An arginine on a loop of the target, a DUF448 domain-containing protein from Campylobacterota, meets both acidic and nonpolar side chains of the starting minibinder. It belongs to a site where arginines and lysines accompany a hydrophobic patch.

Target sequence: MCVVCRGRFPQRELLRLQCINKELRKWSGSGRSFYLCETCRNSPKLYKILSKICRVERERVKKLLKEIN

Starting binder, 89 residues: GPPAEEEAEEEDGMSRREMALIRLAMFLANVEDMVSDSQQYILDRAFEEQKALFYSKARSISSVDALQDETDRDLDAGVARVRALVAAQ

Predicted structure:
């Protein structure tokens, strides 16, 4: 389930992410994770939601997300 | 009078209900691949239990930071409970 739109998608179509030490990264294979669908990568709500998940400022989220892509 | 939820300063703070929904989506993401189709009832039950817990905490905890801390703990505990139930099958 995408964390932004809460839509259900095949897991292979979703980007799987995690927050470790206030760093947003691709999921390493263990620990708490969440999913982001392709459409919601451009959602106006994206940075607010990721900021609350990782507990970092939105500007930091923008930078970290660019590094994943 | 009309609601004031459109104020930009209030939009910087996420509502407690939205935080509960985010945690619920994260919970599902961590458990949905643990079960076969025949075991879906395990997820359905756990999802409703987790949803009730998250919403109850969202109503009773006024601090955003405390709510996030407690719902993160509840998420991890819920994932562990589903994992244990599936392993016992």
């Amino acid at each position: 389930m995408c964390v932004v739109c809460r839509g259900r998608f095949p897991q292979r179509e979703l980007l799987r992410l995690q927050c470790i030490n206030k760093e947003l990264r691709k999921w390493s294979g263990s620990g708490r994770s969440f999913y982001l669908c392709e459409t919601c990568r451009n959602s106006p709500k994206l940075y607010k939601i990721l900021s609350k998940i990782c507990r970092v400022e939105r500007e930091r989220v923008k930078k970290l997300l660019k590094e994943i892509n | 009078g009309p609601p004031a939820e459109e104020e930009a300063e209030e939009e910087d703070g996420m509502s407690r209900r939205e935080m509960a929904l985010i945690r619920l989506a994260m919970f599902l993401a961590n458990v949905e691949d643990m079960v076969s189709d025949s075991q879906q009832y395990i997820l359905d039950r756990a999802f409703e239990e987790q949803k009730a817990l998250f919403y109850s905490k969202a109503r009773s905890i006024s601090s955003v930071d405390a709510l996030q801390d407690e719902t993160d703990r509840d998420l991890d505990a819920g994932v562990a409970r589903v994992r244990a139930l599936v392993a016992a099958q």

The structures and binding changes described here are computational predictions, not experimental observations. Each candidate makes substitutions in the best design so far and is compared with it.

## Candidate 1: Asp44Glu

Binder Asp44, in helix 2, has no lasting contact with the target. Does lengthening it to glutamate matter?

Result: Predicted affinity is about the same, so Asp44 stays. Glutamate also fails to engage the target.

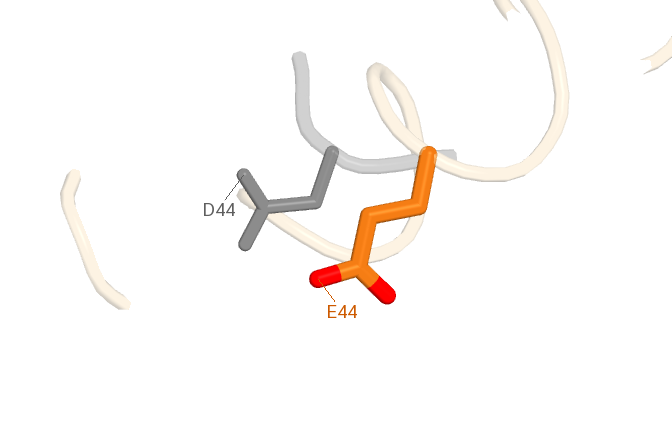
Asp44Glu, with the old side chain gray and the new one orange; target residues, blue in the close-ups, are too distant to appear here. Here and below, any dashes link polar atoms that lie close in one sampled model; the discussion ignores those that don't recur across predictions.

## Candidate 2: Asp69Met

In helix 3, binder Asp69 forms a salt bridge with target Arg55. What happens with uncharged methionine?

Result: Predicted binding hardly changes, and Asp69 is retained. Methionine only grazes Arg55, which suggests that the bridge is dispensable or that contact shifts elsewhere offset its loss.

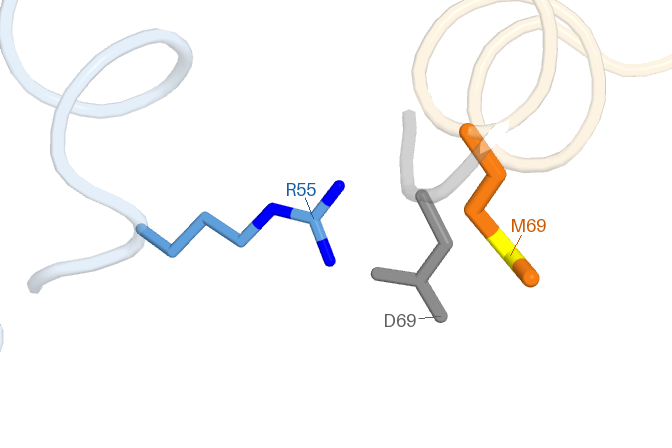
Asp69Met beside target Arg55.

## Candidate 3: Met26Phe

Binder Met26, in helix 1, rests against target Arg32, Phe34 and Ile53. How does an aromatic ring fare?

Result: Predicted affinity holds about level, and Met26 stays. Phenylalanine keeps the Phe34 and Ile53 contacts and trades Arg32 for target Val3. This patch appears to accept either nonpolar side chain.

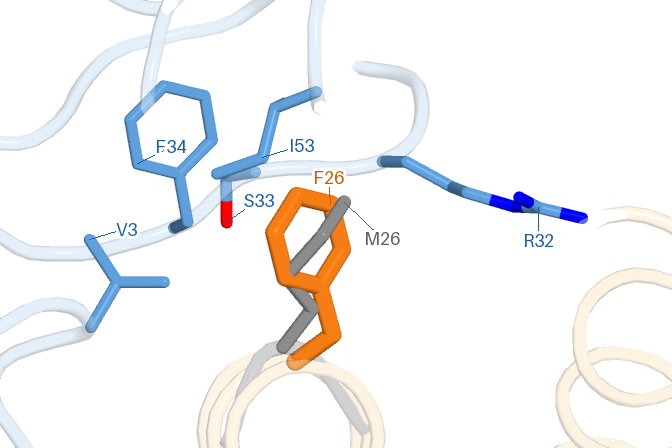
Met26Phe among target Val3, Arg32, Ser33, Phe34 and Ile53.

## Candidate 4: Glu11Tyr

Glu11 lies in a binder loop, without a steady target partner. What does tyrosine do there?

Result: Predicted binding is essentially unchanged, so the substitution is set aside. Tyrosine leans on target Lys52, but an added contact need not add affinity.

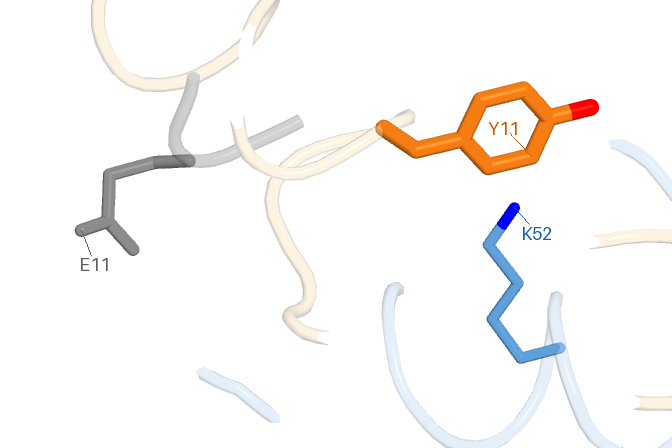
Glu11Tyr near target Lys52, with the old binder overlaid on the new pose.

## Candidate 5: Leu75Met

Binder Leu75, in helix 3, lies against target Arg32. Does unbranched methionine make a difference?

Result: Predicted affinity rises, and Leu75Met is carried forward. Methionine touches the same arginine, and its flexibility may let it fit that long side chain better. Contacts also shift elsewhere, with binder Ala25 reaching target Met1, so the cause is uncertain.

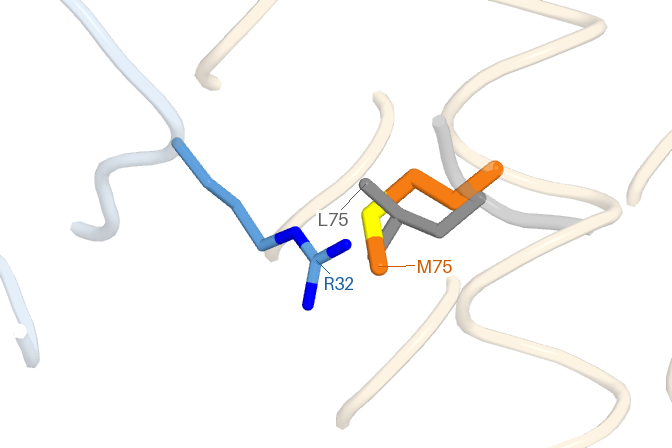
Leu75Met against target Arg32.

## Candidate 6: Glu18Val

Binder Glu18, in helix 1, just brushes target Ile49. How does nonpolar valine compare?

Result: Predicted binding is weaker, so Glu18 stays. Valine finds no steady target contact. Losing a negative charge near a basic site may be responsible, as may valine's low preference for helices.

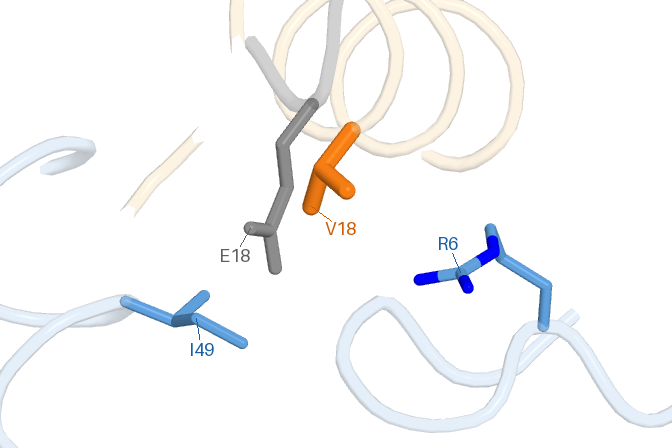
Glu18Val with target Arg6 and Ile49.

## Candidate 7: Gly13Glu

Gly13, in the binder loop, lightly touches target Lys48. What follows from giving it an acidic side chain?

Result: Predicted affinity falls, and glycine is kept. Glutamate gains no partner, while neighbouring binder Met14 loses its packing against target Lys48, Ile49 and Lys52. Glycine may permit a backbone shape that positions Met14.

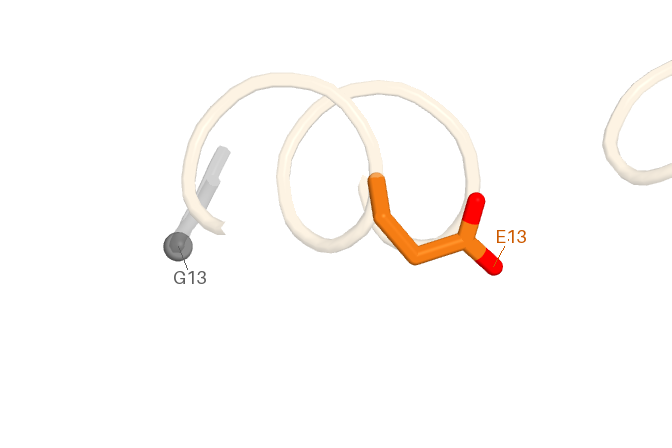
Gly13Glu, with the old binder overlaid on the new pose and no target residue near enough to draw.

## Candidate 8: Glu11Asn + Met14Trp

In the same binder loop, Glu11 now grazes target Lys52, and Met14 lies across target Lys48, Ile49 and Lys52. What do asparagine and tryptophan bring?

Result: The pair is predicted to weaken binding and is dropped. Asn11 has no stable contact, and Trp14 keeps both lysines but misses Ile49. Either the lost hydrophobic contact or the lost charge could account for this.

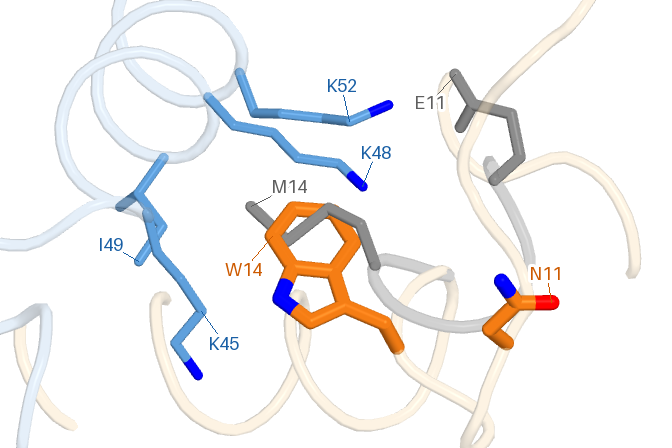
Glu11Asn + Met14Trp with target Lys45, Lys48, Ile49 and Lys52.

## Candidate 9: Leu21Asp

Binder Leu21, in helix 1, sits against target Arg6. What if it becomes aspartate?

Result: Predicted affinity increases, and Leu21Asp joins Leu75Met. Aspartate preserves the packing and adds a salt bridge to Arg6. The gain probably comes from pairing with a charge that leucine could not complement.

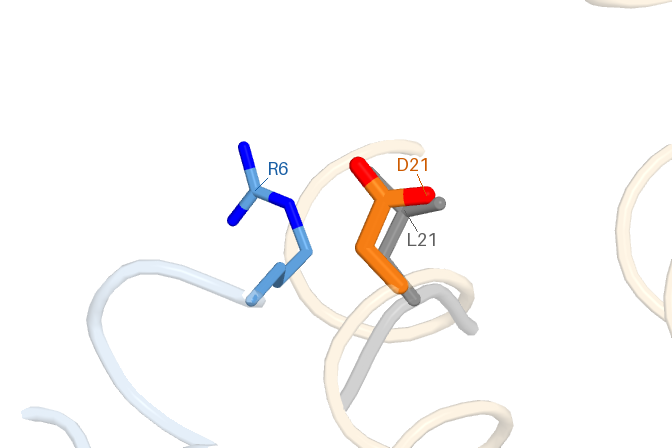
Leu21Asp beside target Arg6.

## Candidate 10: Leu28Pro + Asn30Asp

In binder helix 1, Leu28 contacts target Met1, and Asn30 hydrogen-bonds to the backbone of target Ser33. How do proline and aspartate fare together?

Result: Predicted binding is much stronger, and both substitutions are carried forward. Pro28 scarcely reaches Met1, while Asp30 forms a salt bridge with target Arg32. Binder Met26 also gains contact with that arginine, and binder Glu32 replaces binder Asp33 as the partner of target Arg16. The Asp30 bridge is a plausible cause, but this candidate cannot separate the two substitutions.

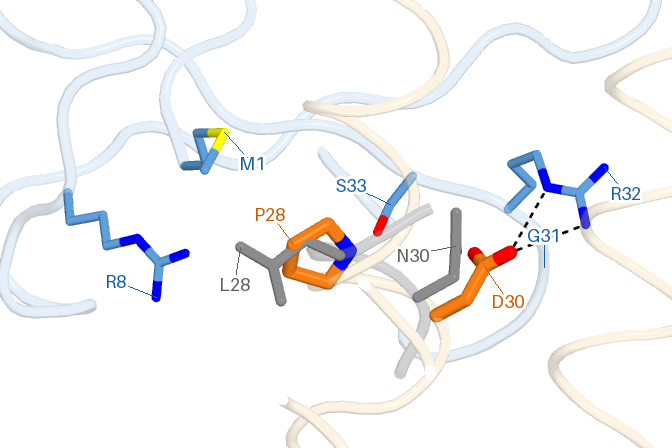
Leu28Pro + Asn30Asp with target Met1, Arg8, Gly31, Arg32 and Ser33.

## Candidate 11: Ile22Tyr + Met75Trp

Binder Ile22, in helix 1, nestles against target Ile49 and Ile53, while binder Met75 meets target Arg32. What do large aromatics do at these positions?

Result: Predicted affinity falls sharply, and neither is kept. Tyr22 additionally reaches target Val3 and Lys52. Trp75 still touches Arg32, but binder Asp72 loses its salt bridge and hydrogen bond to it. Bulk at either position may disturb the fit.

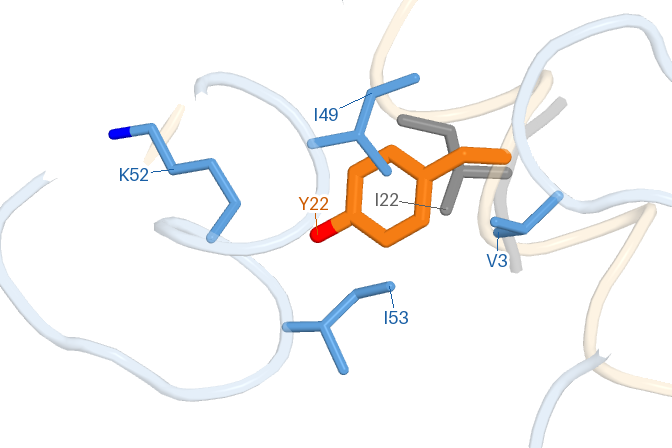
Ile22Tyr among target Val3, Ile49, Lys52 and Ile53.

## Candidate 12: Gln68Asp

Binder Gln68, in helix 3, hydrogen-bonds to the backbone of target Lys52 and rests on target Arg55. How does an acid compare?

Result: Predicted affinity decreases, so Gln68 remains. Aspartate makes a salt bridge with Arg55 but gives up the backbone bond, and binder Asp12 loses contact with Lys52. Glutamine's reach and hydrogen bonding seem worth more here than another charge.

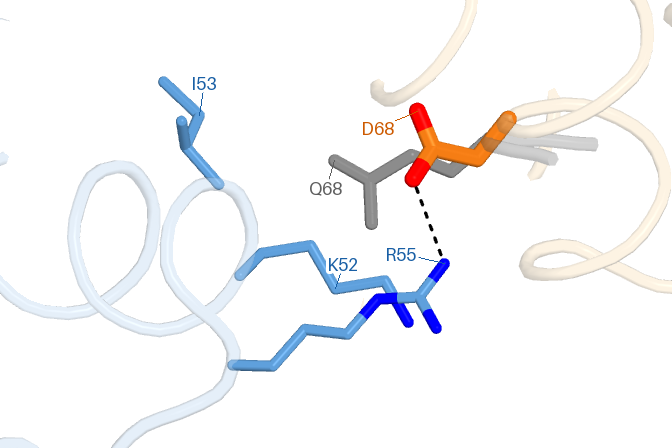
Gln68Asp with target Lys52, Ile53 and Arg55.

## Candidate 13: Asp30Asn

Binder Asp30 pairs with target Arg32. What happens when it returns to neutral asparagine while binder Pro28 stays?

Result: Predicted binding is far weaker, and Asp30 is retained. Asparagine touches Arg32 and regains the bond to the backbone of target Ser33, but the salt bridge disappears, as does the one between binder Glu32 and target Arg16. Since the two side chains are similar in size, this points to the charge at position 30 as important.

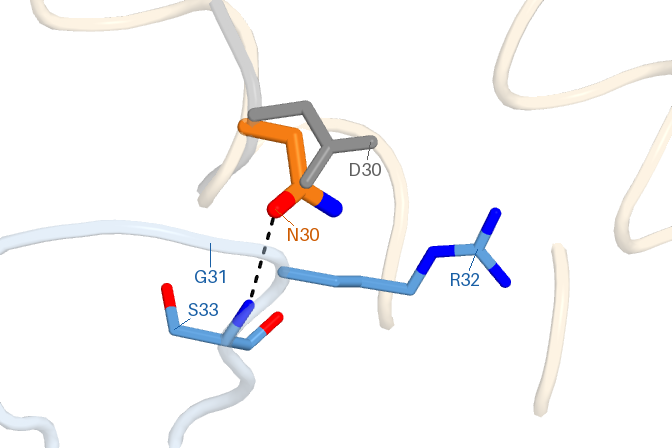
Asp30Asn beside target Gly31, Arg32 and Ser33.

## Candidate 14: Gly13Trp + Ala25Trp

The backbone of binder Gly13 now hydrogen-bonds to target Lys48, and binder Ala25, in helix 1, touches target Met1 and Val3. What if both become tryptophan?

Result: Predicted affinity decreases greatly, and both small residues stay. Trp13 has no steady contact, and the loop around it loses part of its hold. Trp25 keeps Met1 but exchanges Val3 for target Arg6. A distorted loop, crowding at position 25, or both could be responsible.

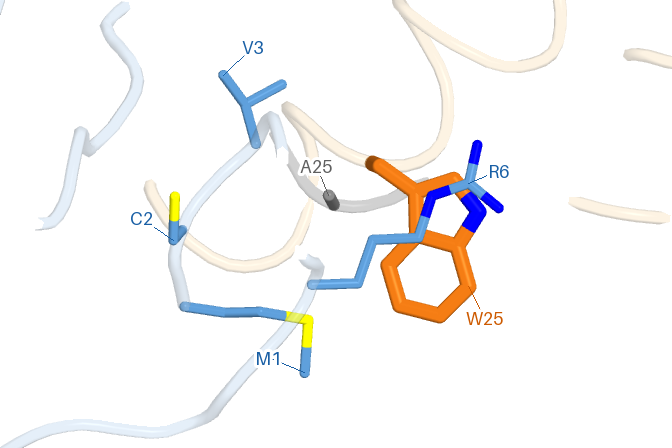
Ala25Trp with target Met1, Cys2, Val3 and Arg6.

## Candidate 15: Ile22Val + Ala29Leu

Binder Ile22 contacts target Ile49 and Ile53. Further along helix 1, Ala29 touches target Tyr35 and bonds through its backbone to target Arg16. What comes of shrinking the first and enlarging the second?

Result: The pair is predicted to weaken binding markedly and is discarded. Val22 no longer reaches Ile49. Leu29 adds packing against target Arg16 and Phe34, but binder Glu32 loses its contacts with Tyr35. A gap at one position and crowding at the other are both plausible causes.

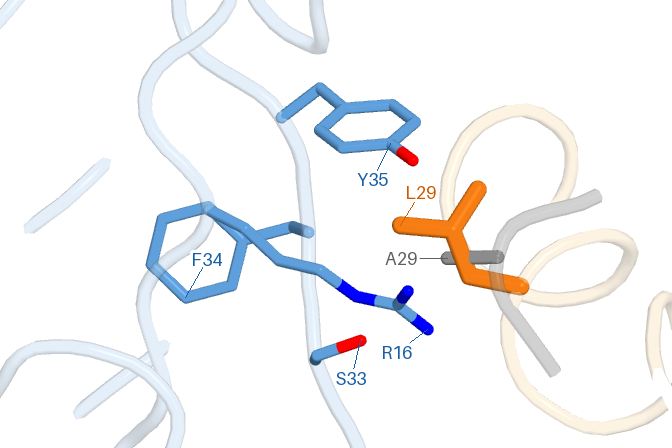
Ala29Leu among target Arg16, Ser33, Phe34 and Tyr35.

## Candidate 16: Asp30Asn + Glu48Asp

Binder Asp30 bridges to target Arg32, whereas binder Glu48, in helix 2, has no regular target partner. How does neutralising one and shortening the other turn out?

Result: Predicted affinity falls, and neither substitution is adopted. Asn30 again trades the salt bridge for packing on Arg32 and a bond to the backbone of target Ser33, while Asp48 stays unengaged. The missing charge is the likely cause, though the contacts do not explain why the fall is smaller than with Asp30Asn alone.

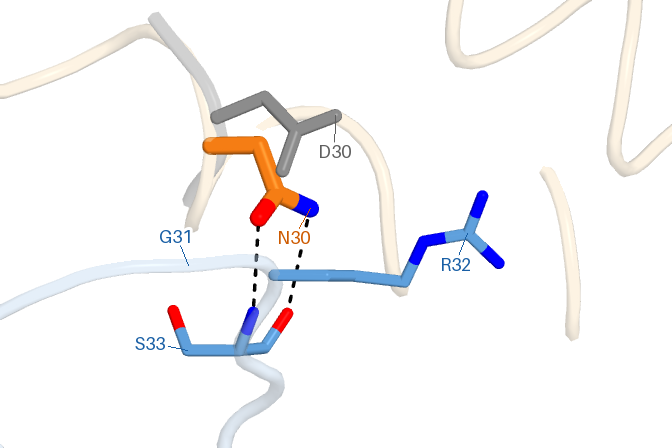
Asp30Asn with target Gly31, Arg32 and Ser33.

## Candidate 17: Met75Arg

Binder Met75 lies alongside target Arg32. Does arginine, also long and flexible, behave differently?

Result: Predicted binding is weaker, so Met75 stays. Arg75 keeps the packing and hydrogen-bonds to the backbone of target Ser33, but it puts a positive charge beside Arg32, which loses its bridge to binder Asp30. Repulsion and that loss probably outweigh the new bond.

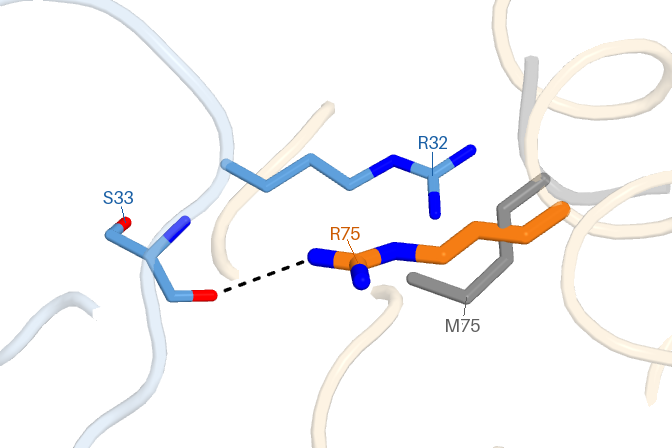
Met75Arg near target Arg32 and Ser33.

## Candidate 18: Asp72Trp + Met75Val

In binder helix 3, Asp72 holds target Arg32 through a salt bridge and a backbone hydrogen bond, and Met75 rests against it. What do tryptophan and valine do here?

Result: Predicted affinity falls steeply, and the pair is rejected. Trp72 offers Arg32 only packing, and Val75 hardly reaches it. The loss probably reflects reduced support for this arginine, although each substitution's share is unknown.

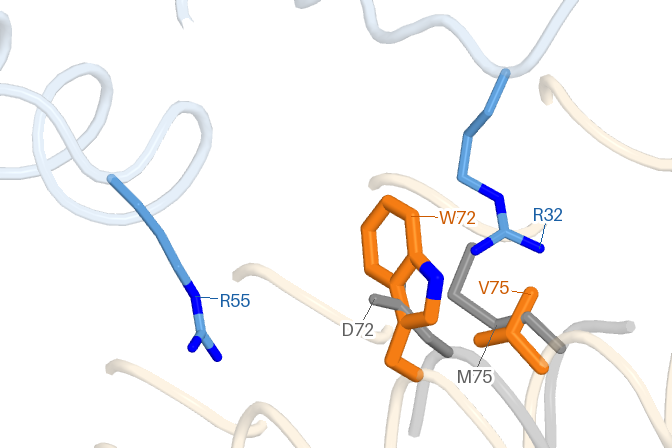
Asp72Trp + Met75Val with target Arg32 and Arg55.

## What this target wants from a binder

The best design overall is candidate 10, carrying Leu21Asp + Leu28Pro + Asn30Asp + Leu75Met. Its predicted binding is much stronger than that of the starting design, and its interface is modelled with confidence.

Final binder: GPPAEEEAEEEDGMSRREMADIRLAMFPADVEDMVSDSQQYILDRAFEEQKALFYSKARSISSVDALQDETDRDMDAGVARVRALVAAQ

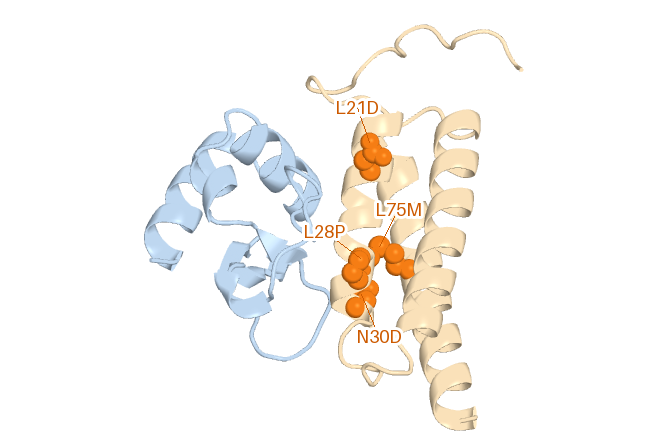
The final complex, with the target pale blue, the binder pale orange and side chains that differ from the start as orange spheres.

The predictions favor an interface built on binder helices 1 and 3, with acids placed against particular target arginines. Target Arg32 is central: binder Asp30, Asp72 and Asp76 pair with its charge while Met26 and Met75 pack against it. The clearest evidence supports aspartate at binder position 30, flexible, uncharged methionine at 75, and aspartate at 21 facing target Arg6. Binder Pro28 is present but never tested alone.

On the hydrophobic patch, the predictions favor keeping binder Ile22 against target Ile49 and Ile53, with methionine or, in the starting design, phenylalanine at binder position 26. Small alanines appear to suit binder positions 25 and 29, although the evidence for 22, 25 and 29 comes only from paired substitutions. Along the target helix bearing Lys48 and Lys52, the favored binder residues are flexible Gly13, nonpolar Met14, acidic Glu18 and hydrogen-bonding Gln68.

The predictions argue against placing positive charge beside target Arg32, removing its acidic partners, or adding bulk that displaces neighbouring contacts. They also discourage adding acids indiscriminately: even on this basic surface, predicted affinity falls when a new acid comes at the cost of loop packing or a hydrogen bond to the target's backbone.